# Substitutions in a minibinder against fungal deoxyuridine 5'-triphosphate nucleotidohydrolase

The target is a fungal deoxyuridine 5'-triphosphate nucleotidohydrolase.

Target sequence: MKQNDTDPGLRIRLLTDQARLPQRATANAAGYDLYAARDVQIPTMEQRLIPTDIAIEMPPGVYGRIAPRSGLAARHALMVQAGVIDADYRGNIQVLLFNLGRQNVTLRAGERIAQLILECCKTPTVVVASQLSISDRNTNGWGSTGTATLQNKTHAAGEHPARQSA

Starting binder sequence: MEEELAAVRRKYSRISTRLDLNYQSRLIPIILAGEAQGKDVKDPGVRAQFYKVDGEYDALSARNNEREAQALAAVREKYA

The predicted pose of the binder on its target:
């Protein structure tokens, strides 16, 4: 990743003395490690928000994605629930963890629990249109099996973004 | 140039999201199969399966990051 000298960077406020600065494991790593700021008990088949005690200010044109990191399942059977951190959020960053194991887990302060990935996004103005352009997918698949009350006329806007094998 | 860099970043971001979803979807069957046998994450066999999935995810993530870095460098070299 290359930055010019006007790049404001990823600005971090440490909210307590338990906070740890997010760091990338390598120069080419996409994500910044996030750390639990407190011990939290996560009962079997429940979820808990885990505070990091950091607040962030991201550069313009990105949002934050909370992503899994390896090792958490092997140690604790914990799953990271993905979350979006909006560019204007200045609150304590929290990570939602699910315990899919058969035993309660005590997560300790200082453990790496997720990574933060900054991703580019577009936020165009929302406008109402009476018509949408014709696309290769069009509405053919939807209208053949859908209910009569759906509002997808001739264009299917409801298809998900492309899924692709890596 | 900025448009091309943004396009590269979006491409590799979509791949990263897919890798993360696939990673977590691969963990669920391991947990369920262990549970059906009365085993948990402390069992050596269950841990070995997690370590294998972890290693594959780490390798795919590292390759995706390296490919993104190379693609960004190529765009910048084009305009150097």
């Amino acid at each position: 990743m290359k930055q010019n000298d006007t790049d404001p960077g990823l600005r971090i406020r440490l909210l307590t003395d338990q906070a740890r600065l997010p760091q990338r494991a390598t120069a080419n790593a996409a994500g910044y490690d996030l750390y639990a700021a407190r011990d939290v008990q996560i009962p079997t088949m429940e979820q808990r928000l885990i505070p990091t005690d950091i607040a962030i200010e991201m550069p313009p044109g990105v949002y934050g994605r909370i992503a899994p990191r390896s090792g958490l399942a092997a140690r604790h059977a914990l799953m990271v629930q993905a979350g979006v951190i909006d560019a204007d959020y200045r609150g304590n960053i929290q990570v939602l963890l699910f315990n899919l194991g058969r035993q309660n887990v005590t997560l300790r302060a200082g453990e790496r629990i997720a990574q933060l990935i900054l991703e580019c996004c577009k936020t165009p103005t929302v406008v109402v249109a009476s018509q949408l352009s014709i696309s290769d997918r069009n509405t053919n698949g939807w209208g053949s099996t859908g209910t009569a009350t759906l509002q997808n006329k001739t264009h299917a806007a409801g298809e998900h973004p492309a899924r692709q094998s890596a | 140039m900025e448009e091309e860099l943004a396009a590269v970043r979006r491409k590799y971001s979509r791949i990263s999201t897919r890798l993360d979803l696939n990673y977590q979807s691969r963990l669920i069957p391991i947990i369920l199969a262990g549970e059906a046998q009365g085993k948990d994450v402390k069992d050596p066999g269950v841990r070995a399966q997690f370590y294998k999935v972890d290693g594959e995810y780490d390798a795919l993530s590292a390759r995706n990051n390296e490919r993104e870095a190379q693609a960004l460098a190529a765009v910048r070299e084009k305009y150097a």

All structures and binding effects described here are computed predictions, and none should be taken as an experimental measurement.

## Candidate 1: R14Y

R14Y ranks worse than the starting design, which remains the parent sequence. Arg14, on the binder's first helix, has no stable contact with the target, yet with tyrosine there the binder can no longer be placed reliably. The contacts do not explain this. Trading a charged, helix-friendly residue for an aromatic one may affect the binder itself.

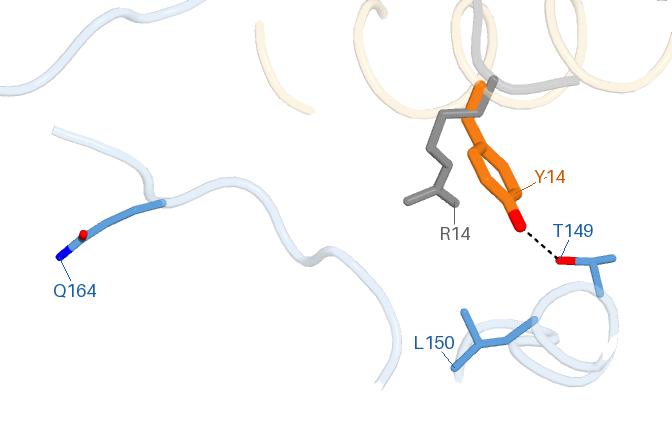
R14Y with target Thr149, Leu150 and Gln164, showing the old side chain in gray, the new one in orange and the target residues in blue. These views use one predicted model apiece and draw its polar contacts as dashes; the discussion ignores those that don't recur across predictions.

## Candidate 2: V41Y

V41Y is predicted to bind better and becomes the parent sequence. Position 41 lies in the loop joining the binder's two helices, where valine rests against target Ala77. Tyrosine keeps that contact and extends it to target Arg75 and His76, at the end of a helix. The larger side chain probably helps by covering more of this surface.

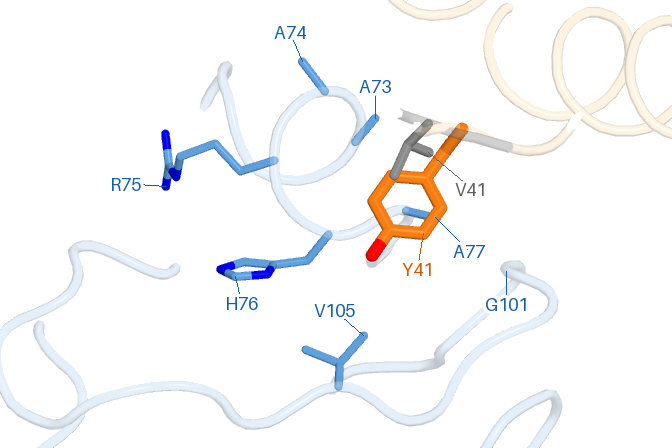
V41Y beside target residues Ala73 through Ala77, Gly101 and Val105.

## Candidate 3: R47K

R47K is predicted to be harmless but no improvement, so the parent sequence keeps arginine. From the binder's second helix, Arg47 donates a hydrogen bond to the backbone of target Ala74, and lysine does the same. Elsewhere, binder Arg9 picks up a contact with target Cys120. Either long, basic side chain seems able to satisfy the Ala74 carbonyl.

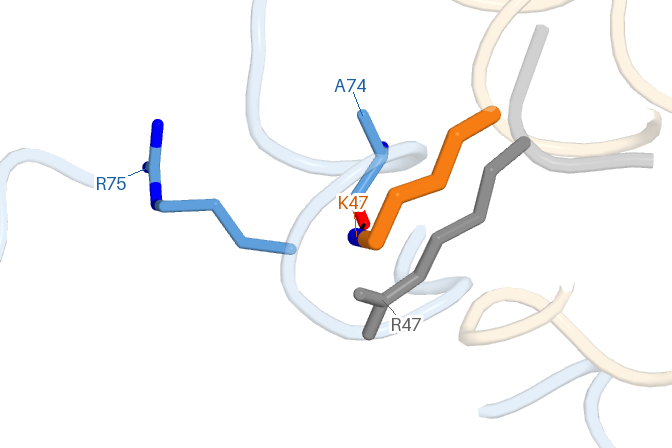
R47K with target Ala74 and Arg75.

## Candidate 4: Y23T

Y23T ranks far worse than the parent sequence and is dropped. Tyr23, on the binder's first helix, lies against target Pro68, a familiar pairing of an aromatic face with a proline ring. With threonine, the complex has no dependable predicted arrangement. A short, beta-branched side chain probably cannot fill the same space, and it is also a modest helix former.

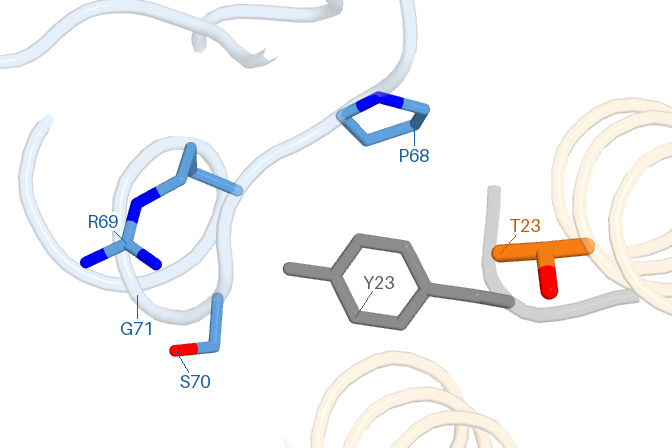
Y23T next to target Pro68, Arg69, Ser70 and Gly71.

## Candidate 5: K42E, D54A and N65D

Together, K42E, D54A and N65D are computed to be strongly unfavorable, and none is kept. In the parent sequence, loop residue Lys42 hydrogen-bonds to target Gln103. On the binder's second helix, Asp54 touches target Ser70 and bonds to the backbone of target Gly71, while Asn65 lies across target Asn28, Ala29 and Ala30.

The variant's position on the target is uncertain, so its new contacts cannot be read. Alanine has no side-chain group to accept the Gly71 hydrogen bond, which is a plausible cost, but three contact sites change at once and the blame cannot be divided.

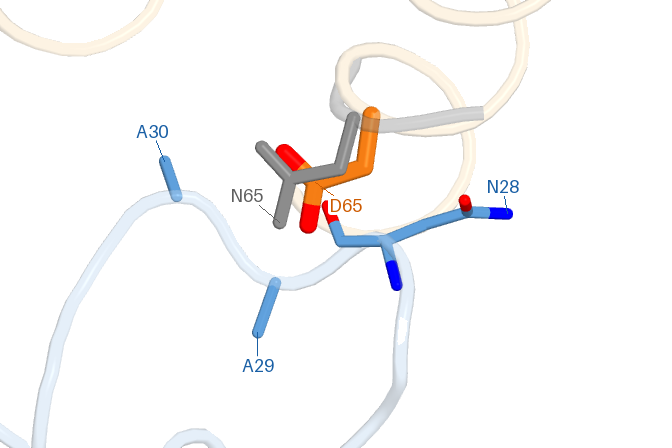
N65D with target Asn28, Ala29 and Ala30, the variant superimposed on the earlier design's pose.

## Candidate 6: E68R

E68R is expected to enhance affinity and is carried forward. Glu68, late in the binder's second helix, makes no persistent contact. Arginine reaches a target loop, hydrogen-bonding to the backbone of Asn28 and lying against Ala30. The gain likely reflects its greater length and its ability to donate hydrogen bonds, which a glutamate carboxylate lacks. Binder Asn65 gives up its own contact with target Ala30, apparently an affordable trade.

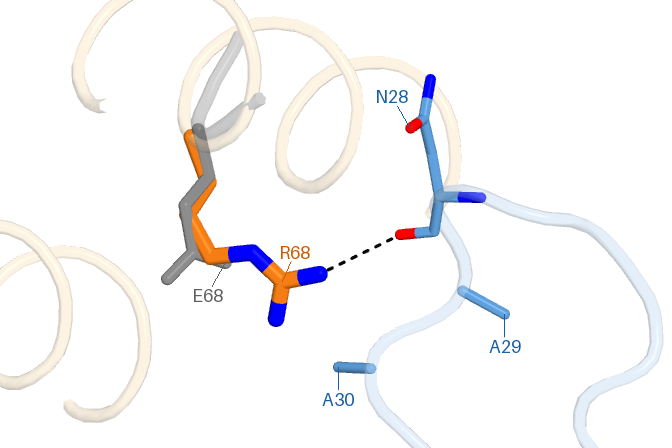
E68R alongside target Asn28, Ala29 and Ala30.

## Candidate 7: Y23F

With Y23F, the design is predicted to bind far worse, and the parent sequence stands. Phenylalanine retains the ring that meets target Pro68 and lacks only the hydroxyl, yet no convincing binding mode emerges. An aromatic ring alone therefore seems insufficient at binder position 23. The hydroxyl may suit the polar surroundings of this target loop, but no hydrogen bond from it to the target is seen, so the contacts leave the size of the loss unexplained.

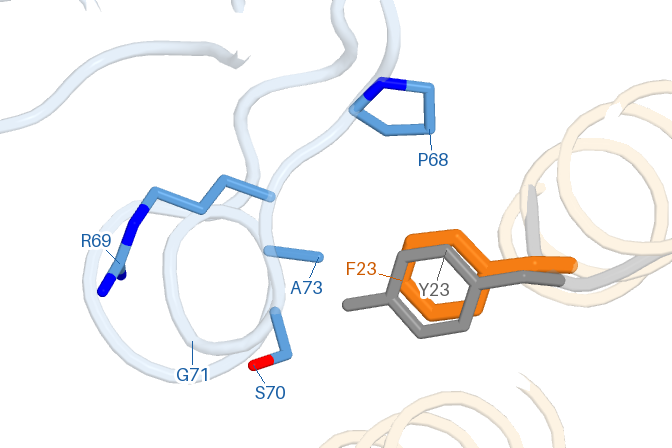
Y23F with target Pro68 through Gly71 and Ala73.

## Candidate 8: I31F, N65T and A69L

The combination of I31F, N65T and A69L ranks worse and is set aside. On the binder's first helix, Phe31 meets target Leu100 as isoleucine does, and nearby Leu27 gains contact with target Met79. On the second helix, Thr65 stays against target Asn28 and adds a hydrogen bond to its backbone, but loses target Ala29. Binder Leu69 presses on the same Asn28, which alanine only grazes.

Meanwhile, binder Arg68 loses both of its contacts, and binder Asp40 loses its hydrogen bond to target Gln103. The new residues around target Asn28 may displace a more useful arginine, although no single substitution is isolated here.

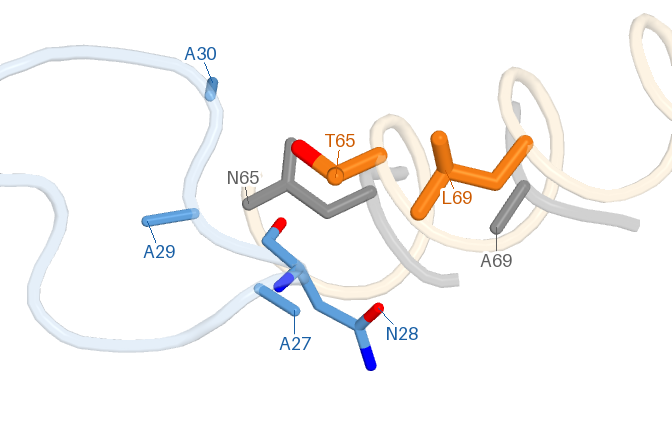
N65T and A69L near target Ala27 through Ala30.

## Candidate 9: A6F

A6F is computed to be favorable and joins the parent sequence. Ala6, near the start of the binder's first helix, does not consistently reach the target. Phenylalanine lies across target Cys120, Cys121 and Lys122, where a strand runs into a loop. Cysteines and the aliphatic stem of a lysine make reasonable partners for a nonpolar ring, so added packing may contribute, as may simply having a bulkier hydrophobic residue at this end of the helix.

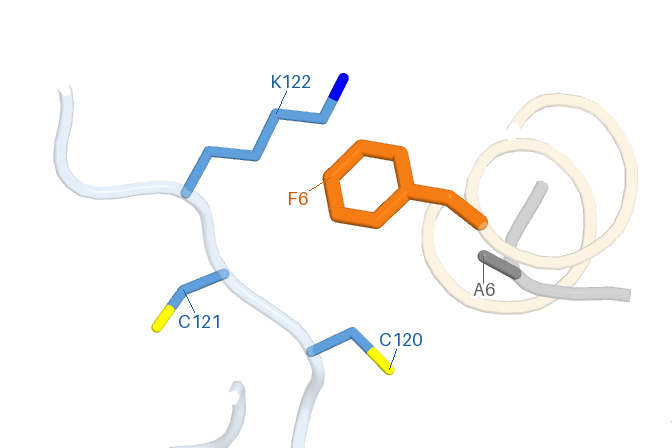
A6F with target Cys120, Cys121 and Lys122.

## Candidate 10: F50L

F50L ranks about level with the parent sequence and is not adopted here. Phe50, on the binder's second helix, covers target Ala73 and Ala74, whereas leucine reaches only Ala74. Other contacts appear: binder Tyr23 with target Ser70, binder Leu27 with target Met79, and binder Ile31 with target Ala77. The smaller side chain may let the first helix settle closer, offsetting what is lost.

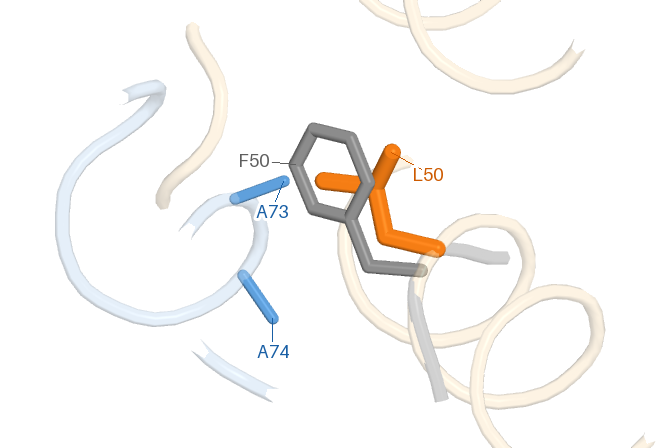
F50L beside target Ala73 and Ala74.

## Candidate 11: E35Y

E35Y leaves predicted affinity essentially unchanged, and glutamate stays. At the end of the binder's first helix, Glu35 lies against target Arg102 and forms a salt bridge with it. Tyrosine preserves the contact without the charge pair. Either the salt bridge is worth little, as is common near solvent, or an aromatic ring against arginine makes up for it.

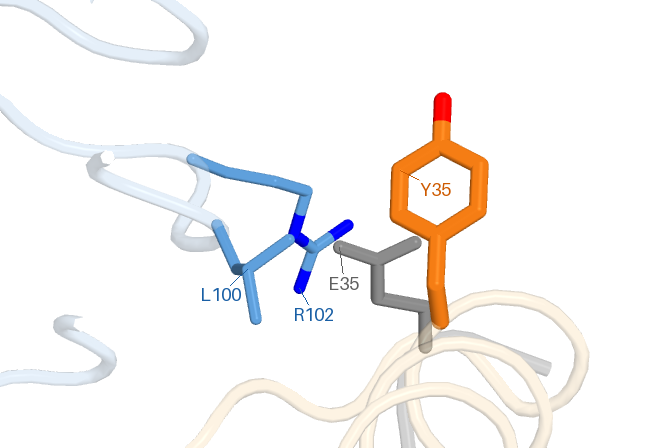
E35Y with target Leu100 and Arg102.

## Candidate 12: D54N

D54N is predicted to be very harmful and is rejected. Binder Asp54 sits against target Ser70 and accepts a hydrogen bond from the backbone of target Gly71. Asparagine is almost the same size, but with it the binder no longer docks in a well-defined way. This suggests that the site needs the carboxylate, a stronger acceptor for a backbone NH than a neutral amide. It also fits the loss in candidate 5, which includes D54A.

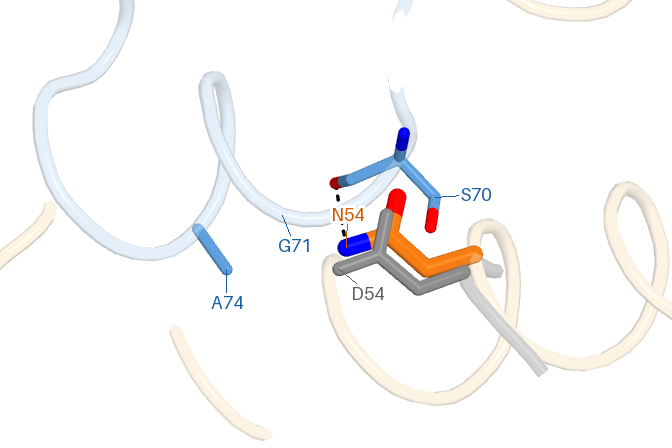
D54N next to target Ser70, Gly71 and Ala74.

## Candidate 13: T17R, Y41V and F50L

T17R, Y41V and F50L together rank better, giving a new parent sequence. On the binder's first helix, Thr17 hydrogen-bonds to target Arg65. Arginine instead lies along that residue and forms a salt bridge with target Glu119, whose negative charge presumably makes the two neighboring positive charges tolerable.

Binder position 41 returns to valine, which touches target Ala74, His76 and Ala77 but not Arg75, and binder Asp40 loses its bond to target Gln103. Leu50 again gives up target Ala73, with the same gains at binder Tyr23, Leu27 and Ile31 as in candidate 10. Since F50L alone is neutral and tyrosine outranks valine in candidate 2, Arg17 is a tempting explanation. It is never tested alone, however, so the credit belongs to the set.

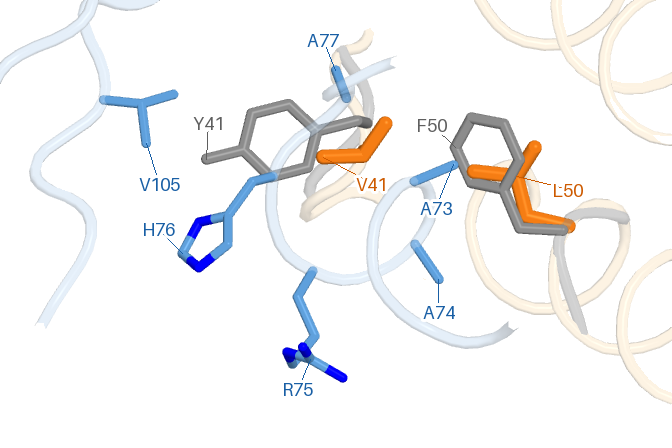
Y41V and F50L with target Ala73 through Ala77 and Val105.

## Candidate 14: Y23H

Y23H is expected to reduce affinity, so tyrosine is retained. In this parent sequence, Tyr23 contacts target Pro68 and Ser70. Histidine holds only Ser70, and binder Tyr57 also loses its hydrogen bond to the Pro68 backbone. The penalty is milder than for threonine or phenylalanine, although those are compared with different parents. All three results fit a site that prefers a large ring with a polar tip.

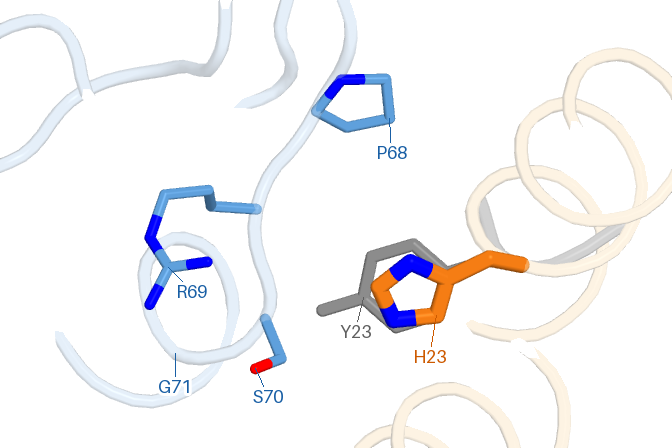
Y23H alongside target Pro68, Arg69, Ser70 and Gly71.

## Candidate 15: F6W, R17H and N65Q

The candidate carrying F6W, R17H and N65Q is predicted to bind worse and is not kept. Binder Trp6 covers the same target residues as phenylalanine, Cys120 through Lys122. Binder His17 touches and hydrogen-bonds to target Arg65 and Glu119, but the salt bridge is gone. Binder Gln65 keeps target Asn28 and trades Ala29 for Ala30, while binder Arg68 loses its hold on that loop.

Either the missing charge pair or the disengaged Arg68 could matter, and a cost from tryptophan cannot be excluded. As in candidate 8, a substitution at binder position 65 coincides with the loss of the Arg68 contacts.

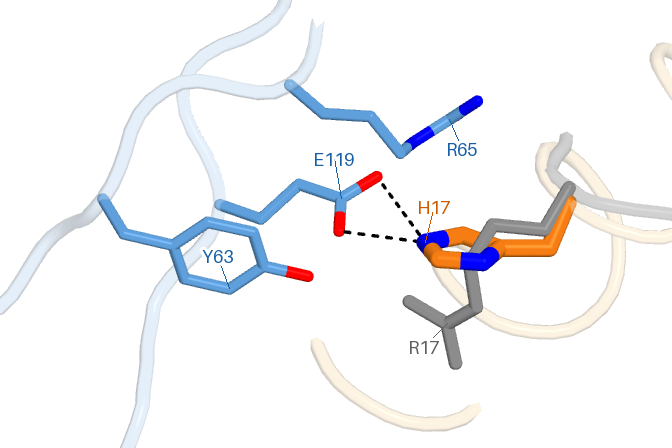
R17H with target Tyr63, Arg65 and Glu119.

## Candidate 16: D20F

D20F is computed to be highly unfavorable, leaving the parent sequence as it is. Asp20, midway along the binder's first helix, forms a salt bridge with target Arg65 and touches target Pro68. Phenylalanine contacts target Ala67 and Pro68 but offers no charge, and binder Arg17 now has an unfavorable close approach to target Arg65. Binder Tyr23 also loses target Ser70, and binder Tyr57 loses its bond to target Pro68.

A restored hydrogen bond between binder Asp40 and target Gln103 does not compensate. The aspartate probably balances a cluster of positive charge, and a bulky ring may also disturb its neighbors.

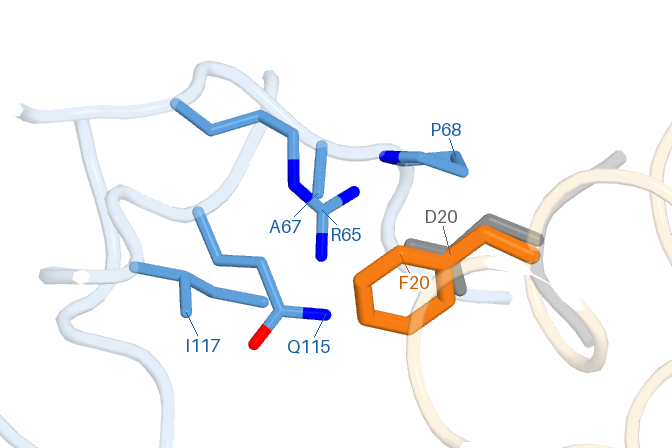
D20F among target Arg65, Ala67, Pro68, Gln115 and Ile117.

## Candidate 17: R9A

R9A is computed to be neutral, and the parent sequence keeps Arg9. This residue on the binder's first helix touches target Cys120, and alanine still does. The contact seems to need only the base of the side chain, with little contribution from the charged tip.

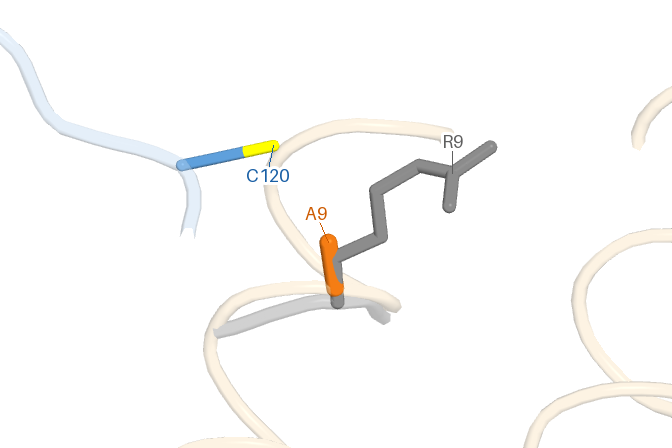
R9A beside target Cys120.

## Candidate 18: F6V

F6V ranks about the same as the parent sequence, so phenylalanine remains. Valine loses the ring's contacts with target Cys120, Cys121 and Lys122. Binder Arg10 now lies against Lys122, though this brings like charges together. Given the gain from A6F, the contacts do not readily explain this tolerance. Arg10 may replace some packing, but in any case the aromatic contact appears dispensable in this background.

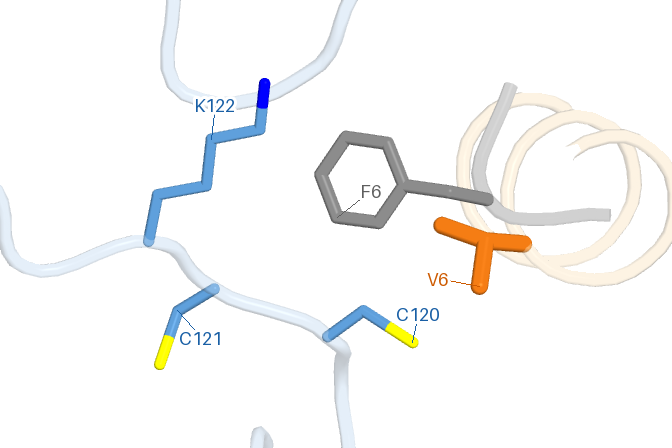
F6V with target Cys120, Cys121 and Lys122.

## The final design and what the target favors

The best design is candidate 13, which ranks far better than the start and has a confidently predicted interface. It carries A6F, T17R, F50L and E68R, with position 41 back at its original valine.

Final binder sequence: MEEELFAVRRKYSRISRRLDLNYQSRLIPIILAGEAQGKDVKDPGVRAQLYKVDGEYDALSARNNERRAQALAAVREKYA

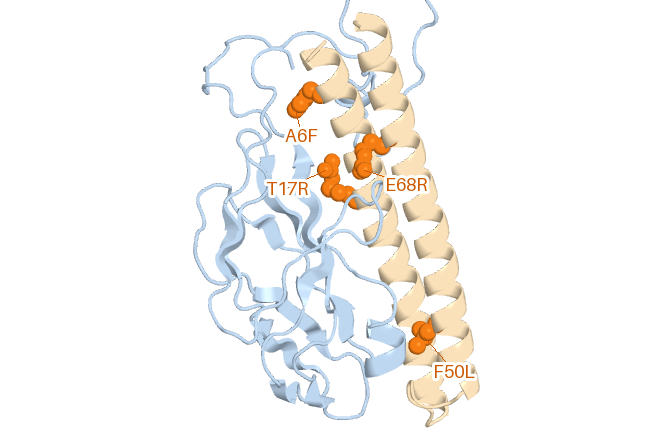
The whole final complex, with the target in pale blue, the binder in pale orange and the side chains that differ from the start as orange spheres.

The predictions are most demanding around the target segment from Arg65 to Gly71. They favor binder Asp20 opposite target Arg65, binder Tyr23 against target Pro68 and Ser70, and binder Asp54 at the backbone of target Gly71. Binder Ser16, Tyr57 and Asp58 add hydrogen bonds to this segment, though they are never varied.

Beside it, a largely nonpolar target surface of Ala73, Ala74, Ala77, Met79 and Leu100 is covered by binder Leu27, Ile28, Ile31, Leu32, Val41, Leu50 and Tyr51. Leucine and phenylalanine rank alike at position 50, and both valine and tyrosine appear at 41 in improved designs. Further out, the predictions favor arginine at binder position 68, reaching the backbone of target Asn28, and a hydrophobic residue larger than alanine at position 6. Binder Arg17, paired with target Glu119, is supported only as part of a combination. Binder positions 9, 35 and 47 tolerate the replacements tried.

The predictions argue against removing the charge from binder Asp20 or Asp54, and against replacing Tyr23, even with a close relative. They also disfavor tyrosine at binder position 14 and, less certainly, changes around binder Asn65 that draw Arg68 away from the target.